Side-chain swaps in an antibody Fv against a DUF5659 protein

The site on this DUF5659 domain-containing protein from Bacillaceae poses a problem of mixed chemistry. A helix presents leucine and tyrosine among charged side chains, and the nearby strands and loops carry both lysines and acids. A binder has to cover the nonpolar surface while accommodating charges of either sign. Nothing here has been made or assayed: structures and binding outcomes alike are computed.

Target sequence: MSEYQQFLEERDLVDYYIQKGFQIKTITENLSGAYVLFEKKDSNDEKETETETIHILTPAARKYFSVRLIQQQNRQS

Starting Fv: VH: EVQLVQSGAEVKKPGSSVKVSCKASGYTSRIYAEHWVRQAPGQGLEWIGEINILIIKTKYNQKFKDRATLTVDKSTSTAYMELSSLRSEDTAVYYCAREILINKDKIEMVWGQGTLVTVSS VL: DIQMTQSPSSVSASVGDRVTITCKASQSIGDGRAWYQQKPGKSPKLLIYKSPNLQSGVPSRFSDSGSGTDFTLTISSLQPEDFATYFCQQYYRSPYTFGGGTKVEIK

Folding the sequences together gives this model.
């Protein structure tokens, strides 16, 4: 699988979770890539908030989720 | 253009297991989650669980977590649902369904034709 | 688990009628809801996903409105092909749960 194809899958994974009602909560970056923690938008108890974590490897996808995070922050303000 | 074809009907005895297959055909480069849902005769829909194909992560309805196993074989584009310790109330049509990401704003869903599993002594 | 209470269980209506099906979630689910149509002997068909977005090929007479706890599917002008059972679903929190269904019959 090419790096471009891997980017597309990673981009699609980010888009998928956003479509499922998740928002980006935390990003942890290290030498192995970026770990993106998604959580469901929740008006209630944090203990019951559903979360998902994905591992993003490609530089293009890391740039992409940064753009989506900015979009998320603008929508919340 | 994506089609899901499920394995055929099965008749099982209580206490046994069943494994239903769901093969995808047609090309898609889009991420998807594969869901399993059942419907007892004349009844509503009950979600069994899902598997995310890209990260191989499962979620189960806790009602089934001890008996259901969802797997996928990427090389054949085939997903499987295995249900063990069958009881008569497990008699139902079992459906697979795939969410297909069309773009950042649109998901479509494709359903298999259903597999009747009958549990009787 | 989030309970989905759907009403009515059945409705008899004539072609051209406005049909309203309601669903109540036991807690807020935001826009994380869907509506399905199922005809006898067929697989369910997704009508609306991530409320209020219509799926491709779904006629505009179908719509969703309401809050994250109380919402409705409306068929603005019932057509003969709309005979079916309709289910609401939440996918906000696992396990994903369905309403009990509403059978729409022609009078």
């Amino acid at each position: 699988m090419s790096e471009y194809q891997q980017f597309l899958e990673e981009r699609d994974l980010v888009d998928y979770y956003i479509q499922k009602g998740f928002q980006i909560k935390t990003i942890t970056e290290n030498l192995s890539g970026a770990y993106v923690l998604f959580e469901k938008k929740d008006s209630n108890d944090e203990k019951e908030t559903e979360t998902e974590t994905i591992h993003i490897l490609t530089p293009a996808a890391r740039k992409y989720f940064s753009v989506r995070l900015i979009q998320q922050q603008n929508r919340q303000s | 253009e994506v089609q899901l074809v499920q394995s055929g009907a099965e008749v099982k005895k209580p206490g046994s297991s069943v494994k239903v297959s769901c093969k995808a055909s047609g090309y898609t480069s889009r991420i998807y989650a594969e869901h399993w849902v059942r419907q007892a005769p004349g009844q509503g829909l009950e979600w069994i669980g899902e598997i995310n194909i890209l990260i191989i992560k499962t979620k189960y309805n806790q009602k089934f977590k001890d008996r259901a196993t969802l797997t996928v074989d990427k090389s054949t584009s085939t997903a499987y649902m295995e249900l063990s310790s069958l009881r008569s109330e497990d008699t139902a049509v079992y459906y697979c369904a795939r969410e297909i990401l069309i773009n950042k704003d649109k998901i479509e869903m494709v359903w298999g034709q259903g597999t009747l599993v009958t549990v009787s002594s | 688990d989030i309970q989905m209470t759907q009403s009515p269980s059945s409705v008899s209506a004539s072609v051209g009628d406005r049909v309203t099906i309601t669903c109540k979630a036991s807690q807020s689910i935001g826009d994380g809801r869907a509506w399905y149509q199922q005809k006898p002997g067929k697989s369910p068909k997704l009508l609306i996903y991530k409320s209020p977005n219509l799926q491709s090929g779904v006629p505009s007479r179908f719509s969703d409105s309401g809050s994250g706890t109380d919402f409705t599917l409306t068929i603005s002008s019932l057509q003969p092909e709309d005979f079916a059972t309709y289910f609401c679903q939440q996918y906000y929190r696992s396990p994903y749960t369905f309403g009990g269904g509403t059978k729409v019959e022609i009078k």

Binder residues are marked HC for the heavy chain or LC for the light chain. Numbering runs sequentially along each chain and follows no antibody scheme. Each round starts from the parent sequence, the best design up to that point.

1. Scored N to Y at HC position 52. Predicted verdict: a large loss. In the parent sequence, this CDR-H2 asparagine just grazes target L13, Y16 and Y17. With tyrosine there, the Fv can no longer be placed reliably on the target. A plausible reading is that the space against the helix admits a small amide but not a phenol ring. The asparagine stays.

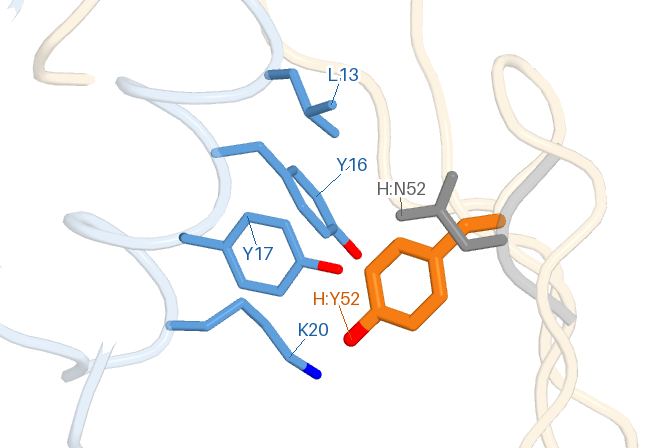
N to Y at HC position 52, with the old side chain in gray, the new one in orange, and target L13, Y16, Y17 and K20 in blue. The close-ups each come from a single predicted structure, whose polar contacts are dashed; the text counts only contacts that most of the models share.

2. If L to F at HC position 101 is introduced, binding is expected to weaken. The CDR-H3 leucine rests against target D12, while phenylalanine spreads across D12, D15 and Y16. Touching more of the target need not help: the ring may shield acidic groups from water without offering them a polar partner. The swap is dropped.

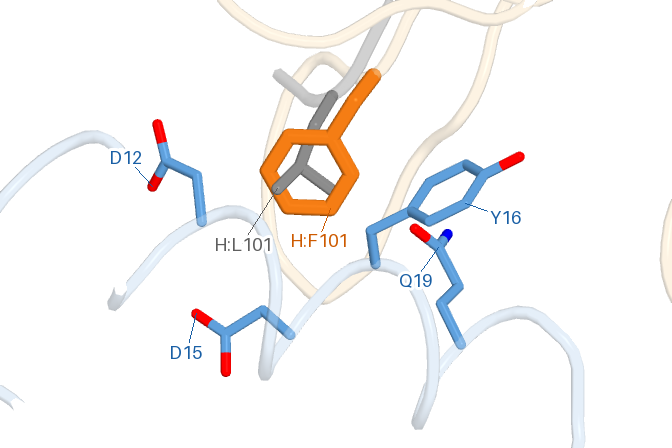
L to F at HC position 101, with target D12, D15, Y16 and Q19.

3. According to the structural model, I to S at HC position 31 together with E to D at HC position 99 leaves binding about the same. Neither residue at HC 31, in CDR-H1, engages the target consistently. In CDR-H3, the shorter acid keeps the hydrogen bond to target Y16 and the salt bridge to K20, and also lies against Y16. Nearby contacts shift: LC Y49 and Y96 gain hydrogen bonds to target Q19 and E50, respectively, and HC I107 meets target K20, while HC D105 loses its backbone bond to target Q19. Neither swap is kept from this round.

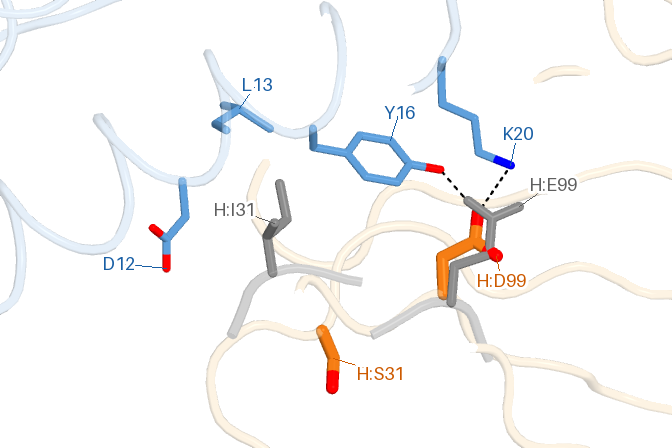
E to D at HC position 99 and I to S at HC position 31, with target D12, L13, Y16 and K20.

4. The short version for I to P at HC position 107: much worse predicted binding. This CDR-H3 isoleucine lies across target Y16 and Q19, and the proline variant yields no trustworthy complex. Proline has less nonpolar reach, lacks a backbone NH and restricts the chain, so lost packing or a distorted loop could be responsible. The parent sequence stands.

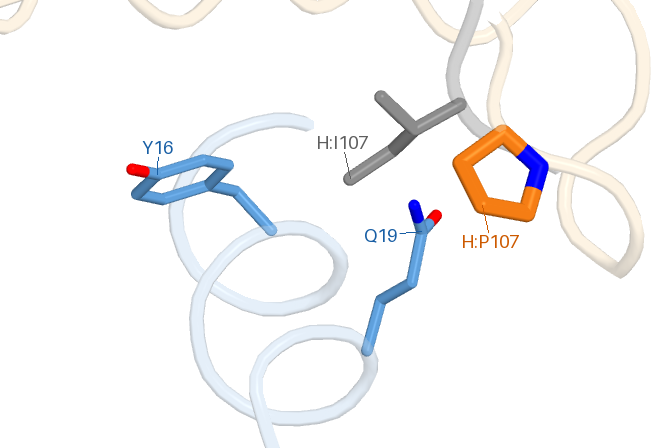
I to P at HC position 107, with target Y16 and Q19.

5. Against the target, I to V at HC position 107 with K to Q at LC position 50 makes for a far worse predicted binder. Valine trims a carbon from the side chain covering target Y16 and Q19. Glutamine removes the charge from a CDR-L2 residue that only brushes target I18 and Q19. The resulting binding geometry is too uncertain to read. Round 4 makes HC 107 a suspect, but the effects cannot be separated, and both swaps are discarded.

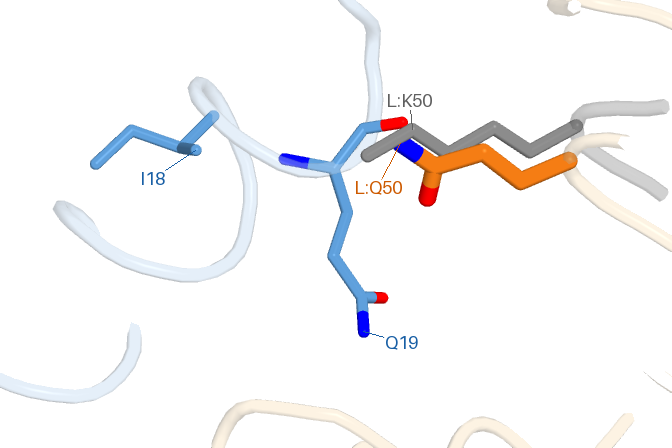
K to Q at LC position 50, with target I18 and Q19.

6. Scored I to K at HC position 31. Predicted verdict: a loss. The isoleucine has no lasting partner on the target, and lysine comes only to the edge of target D12, forming no salt bridge. These contacts do not explain the decline. Isoleucine is retained.

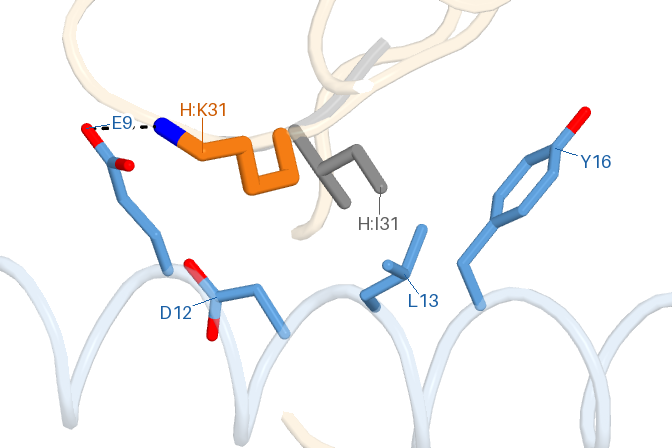
I to K at HC position 31, with target E9, D12, L13 and Y16.

7. If Y to R at LC position 91 is introduced, binding is predicted to stay about the same. The CDR-L3 tyrosine leans on target K20 and makes a backbone hydrogen bond to K40. Arginine gives up both and brings a positive charge near target K20. Elsewhere, HC K104 and D105 lose their backbone bonds to target Q19, which instead meets HC L101 and LC Y49. The contacts do not make clear why this costs so little. Tyrosine remains.

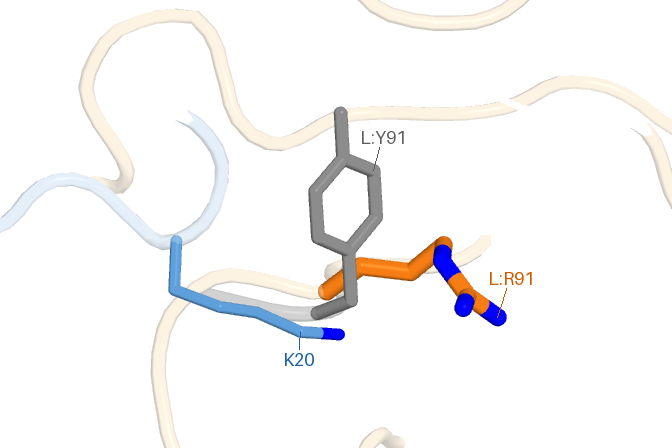
Y to R at LC position 91 beside target K20, with the old binder laid onto the new pose.

8. According to the structural model, G to S at LC position 30 increases binding. Glycine at this CDR-L1 position makes no regular contact, whereas serine sits against target D42 and hydrogen bonds to it. The benefit probably comes from having a small polar side chain that reaches a target loop glycine cannot. LC S30 enters the parent sequence.

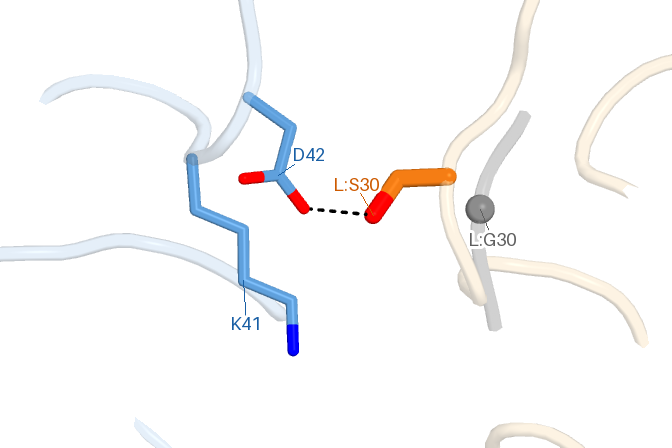
G to S at LC position 30, with target K41 and D42.

9. The short version for E to D at HC position 99 plus G to D at LC position 32: better predicted binding. HC D99 holds target Y16 and K20 much as the glutamate does. In CDR-L1, LC D32 replaces an unengaged glycine and forms salt bridges with target K40 and K41, although LC Y92 loses its backbone bond to target K40. An acid facing adjacent lysines is the likelier source of the gain, since the HC swap is part of the neutral pair in round 3, but neither is tried alone. Both are carried forward.

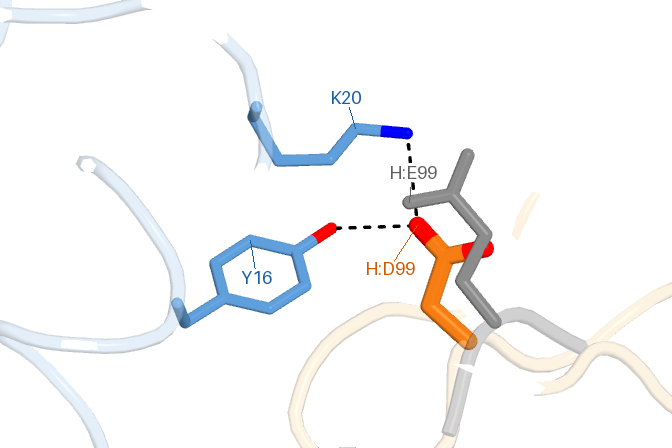
E to D at HC position 99, with target Y16 and K20.

10. Against the target, K to P at HC position 104 makes for a worse binder in the model. Both residues at this CDR-H3 position touch target D15 and make a backbone hydrogen bond to Q19, so the contacts leave the loss unexplained. Proline's restricted backbone may strain the loop. Lysine is kept.

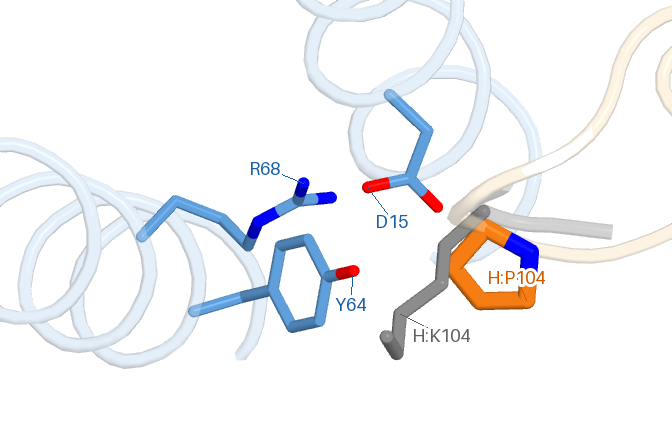
K to P at HC position 104, with target D15, Y64 and R68.

11. Scored S to T at LC position 94. Predicted verdict: neutral. Threonine preserves the backbone hydrogen bond from CDR-L3 to target E50, adds side-chain bonding and packing there, and brings LC R93 against the same glutamate. A new bond to a loop carboxylate may do little more than replace one to water. The parent sequence keeps serine.

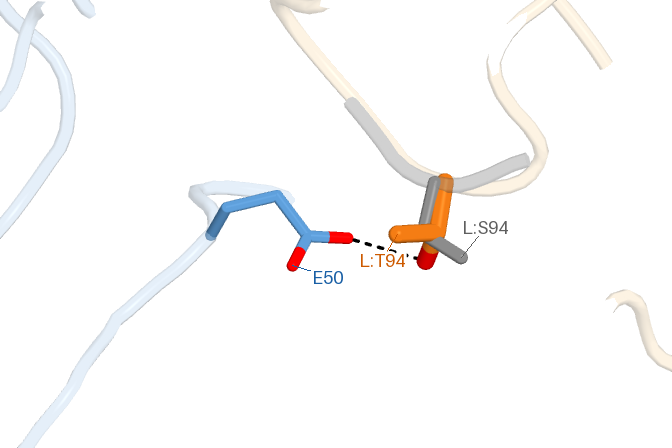
S to T at LC position 94, with target E50.

12. If Y to I at HC position 32 is introduced, binding is expected to improve. The CDR-H1 tyrosine has no persistent hold on the target, but isoleucine settles against target Y16. HC I55 also regains contact with target L13, and LC S30 adds a hydrogen bond to target K41. The compact, branched side chain appears to suit the helix's nonpolar patch and may let both chains seat better. HC I32 joins the parent sequence.

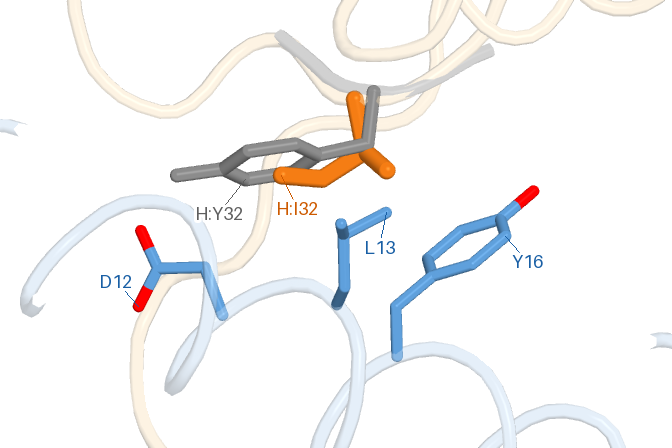
Y to I at HC position 32, with target D12, L13 and Y16.

13. According to the structural model, A to V at HC position 33 with K to S at HC position 57 leaves binding essentially unaffected. Valine in CDR-H1 contacts target Y16, as alanine does. Serine in CDR-H2 forfeits the lysine's salt bridge to target E52 and finds no replacement. Either that bridge is worth little or valine offsets its loss. Neither swap is adopted.

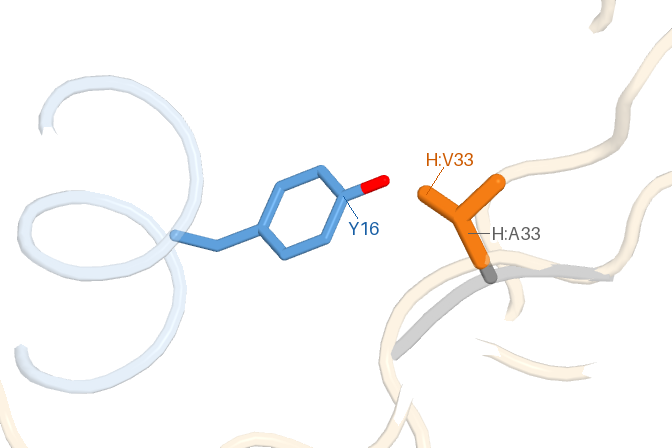
A to V at HC position 33, with target Y16.

14. The short version for A to V at HC position 33 with K to N at HC position 59: likely no change in computed binding. Valine again rests on target Y16. The CDR-H2 lysine bridges target E50 and E52, while asparagine only skims E50. LC R93 gains contact with target E50, and LC S30 loses its bond to target K41. These salt bridges also look expendable, though compensation by valine remains possible. The parent sequence is unchanged.

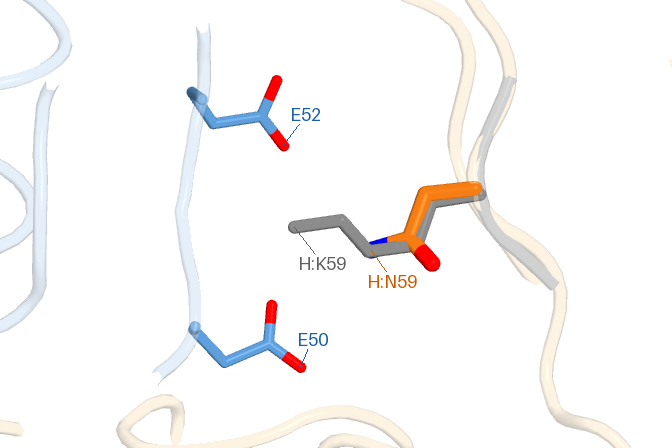
K to N at HC position 59, with target E50 and E52.

15. Against the target, D to V at HC position 99 makes for a weaker predicted binder. Valine still touches target Y16 but can neither hydrogen bond to it nor pair with K20. HC E50 takes up a salt bridge to target K20, which now also lies near the positive HC K59. HC K104 and I107 slip away from target D15 and Y16, respectively. Since both glutamate and aspartate serve here, the carboxylate seems to be what matters, perhaps also for positioning CDR-H3. Aspartate stays.

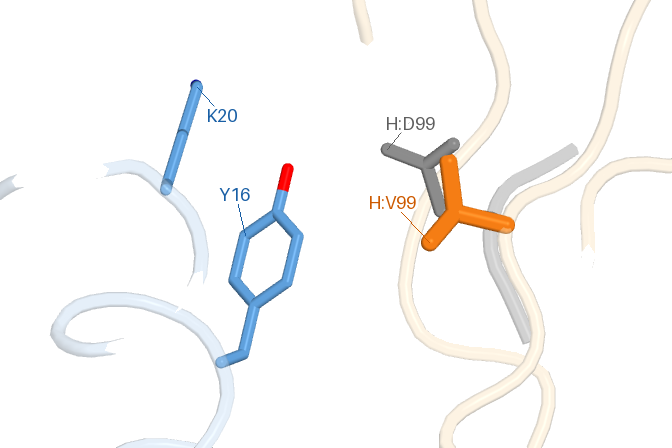
D to V at HC position 99, with target Y16 and K20.

16. Scored S to T at LC position 30. Predicted verdict: neutral. Serine hydrogen bonds to target K41 and D42, and threonine nestles against both without those bonds. Read with round 8, this suggests that reaching the loop matters more than the exact kind of contact. Serine is retained.

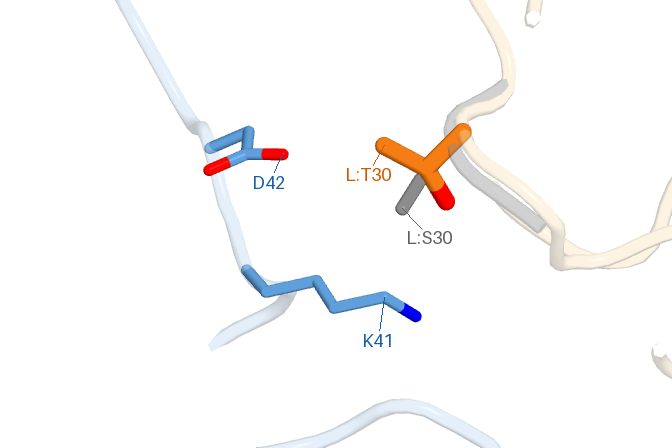
S to T at LC position 30, with target K41 and D42.

17. If R to S at LC position 93 is introduced, modelled binding stays about the same. The CDR-L3 arginine lies along target E48, pairs with its charge and hydrogen bonds to its backbone. Serine loses all of this and makes only glancing contact with target E50. The cost of ordering and desolvating a long charged side chain may cancel what its contacts earn. The swap is not taken up.

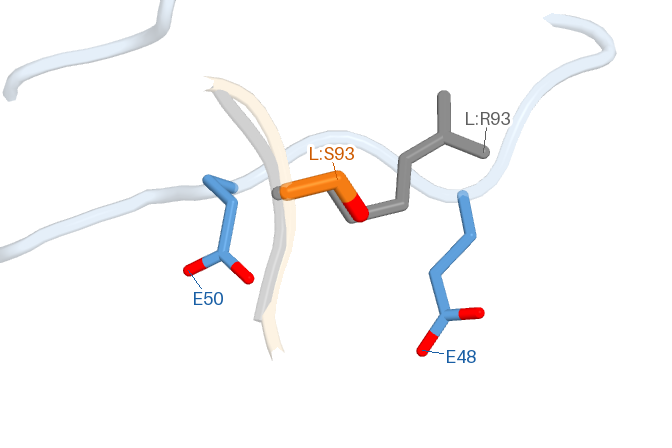
R to S at LC position 93, with target E48 and E50.

The best design overall is the parent sequence from round 12, carrying HC I32, HC D99, LC S30 and LC D32. It is predicted to bind far better than the starting Fv, and its interface is modelled with confidence.

Final Fv: VH: EVQLVQSGAEVKKPGSSVKVSCKASGYTSRIIAEHWVRQAPGQGLEWIGEINILIIKTKYNQKFKDRATLTVDKSTSTAYMELSSLRSEDTAVYYCARDILINKDKIEMVWGQGTLVTVSS VL: DIQMTQSPSSVSASVGDRVTITCKASQSISDDRAWYQQKPGKSPKLLIYKSPNLQSGVPSRFSDSGSGTDFTLTISSLQPEDFATYFCQQYYRSPYTFGGGTKVEIK

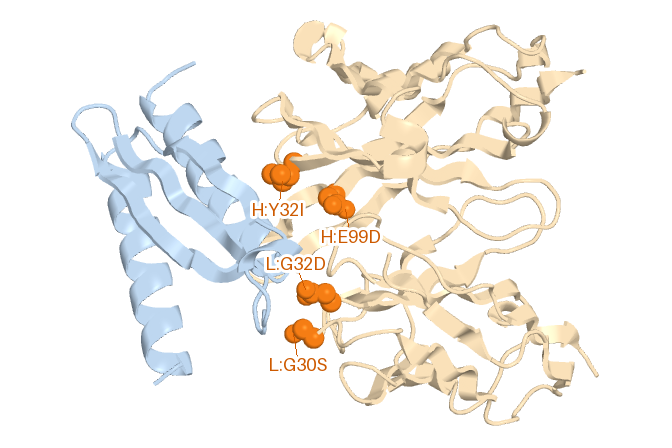
The whole final complex, with the target in pale blue, the binder in pale orange and the side chains that differ from the start as orange spheres.

The predictions favor a binder built around target Y16, Q19 and K20. That means compact aliphatic side chains along the helix, with isoleucine at HC 32 and 107, leucine at HC 101 and a small residue at HC 33. It also means an acid at HC 99 to link target Y16 and K20, and asparagine at HC 52, which hydrogen bonds to target Y17 in the final model. Facing target K40 to D42, they favor serine or threonine at LC 30 and probably an acid at LC 32. Contacts from HC 57, HC 59 and LC 93 to target E48, E50 and E52 appear more negotiable. The swaps to avoid on this evidence are aromatic rings at HC 52 and 101, proline at HC 104 and 107, lysine at HC 31, a nonpolar replacement for the acid at HC 99, and valine at HC 107 combined with glutamine at LC 50.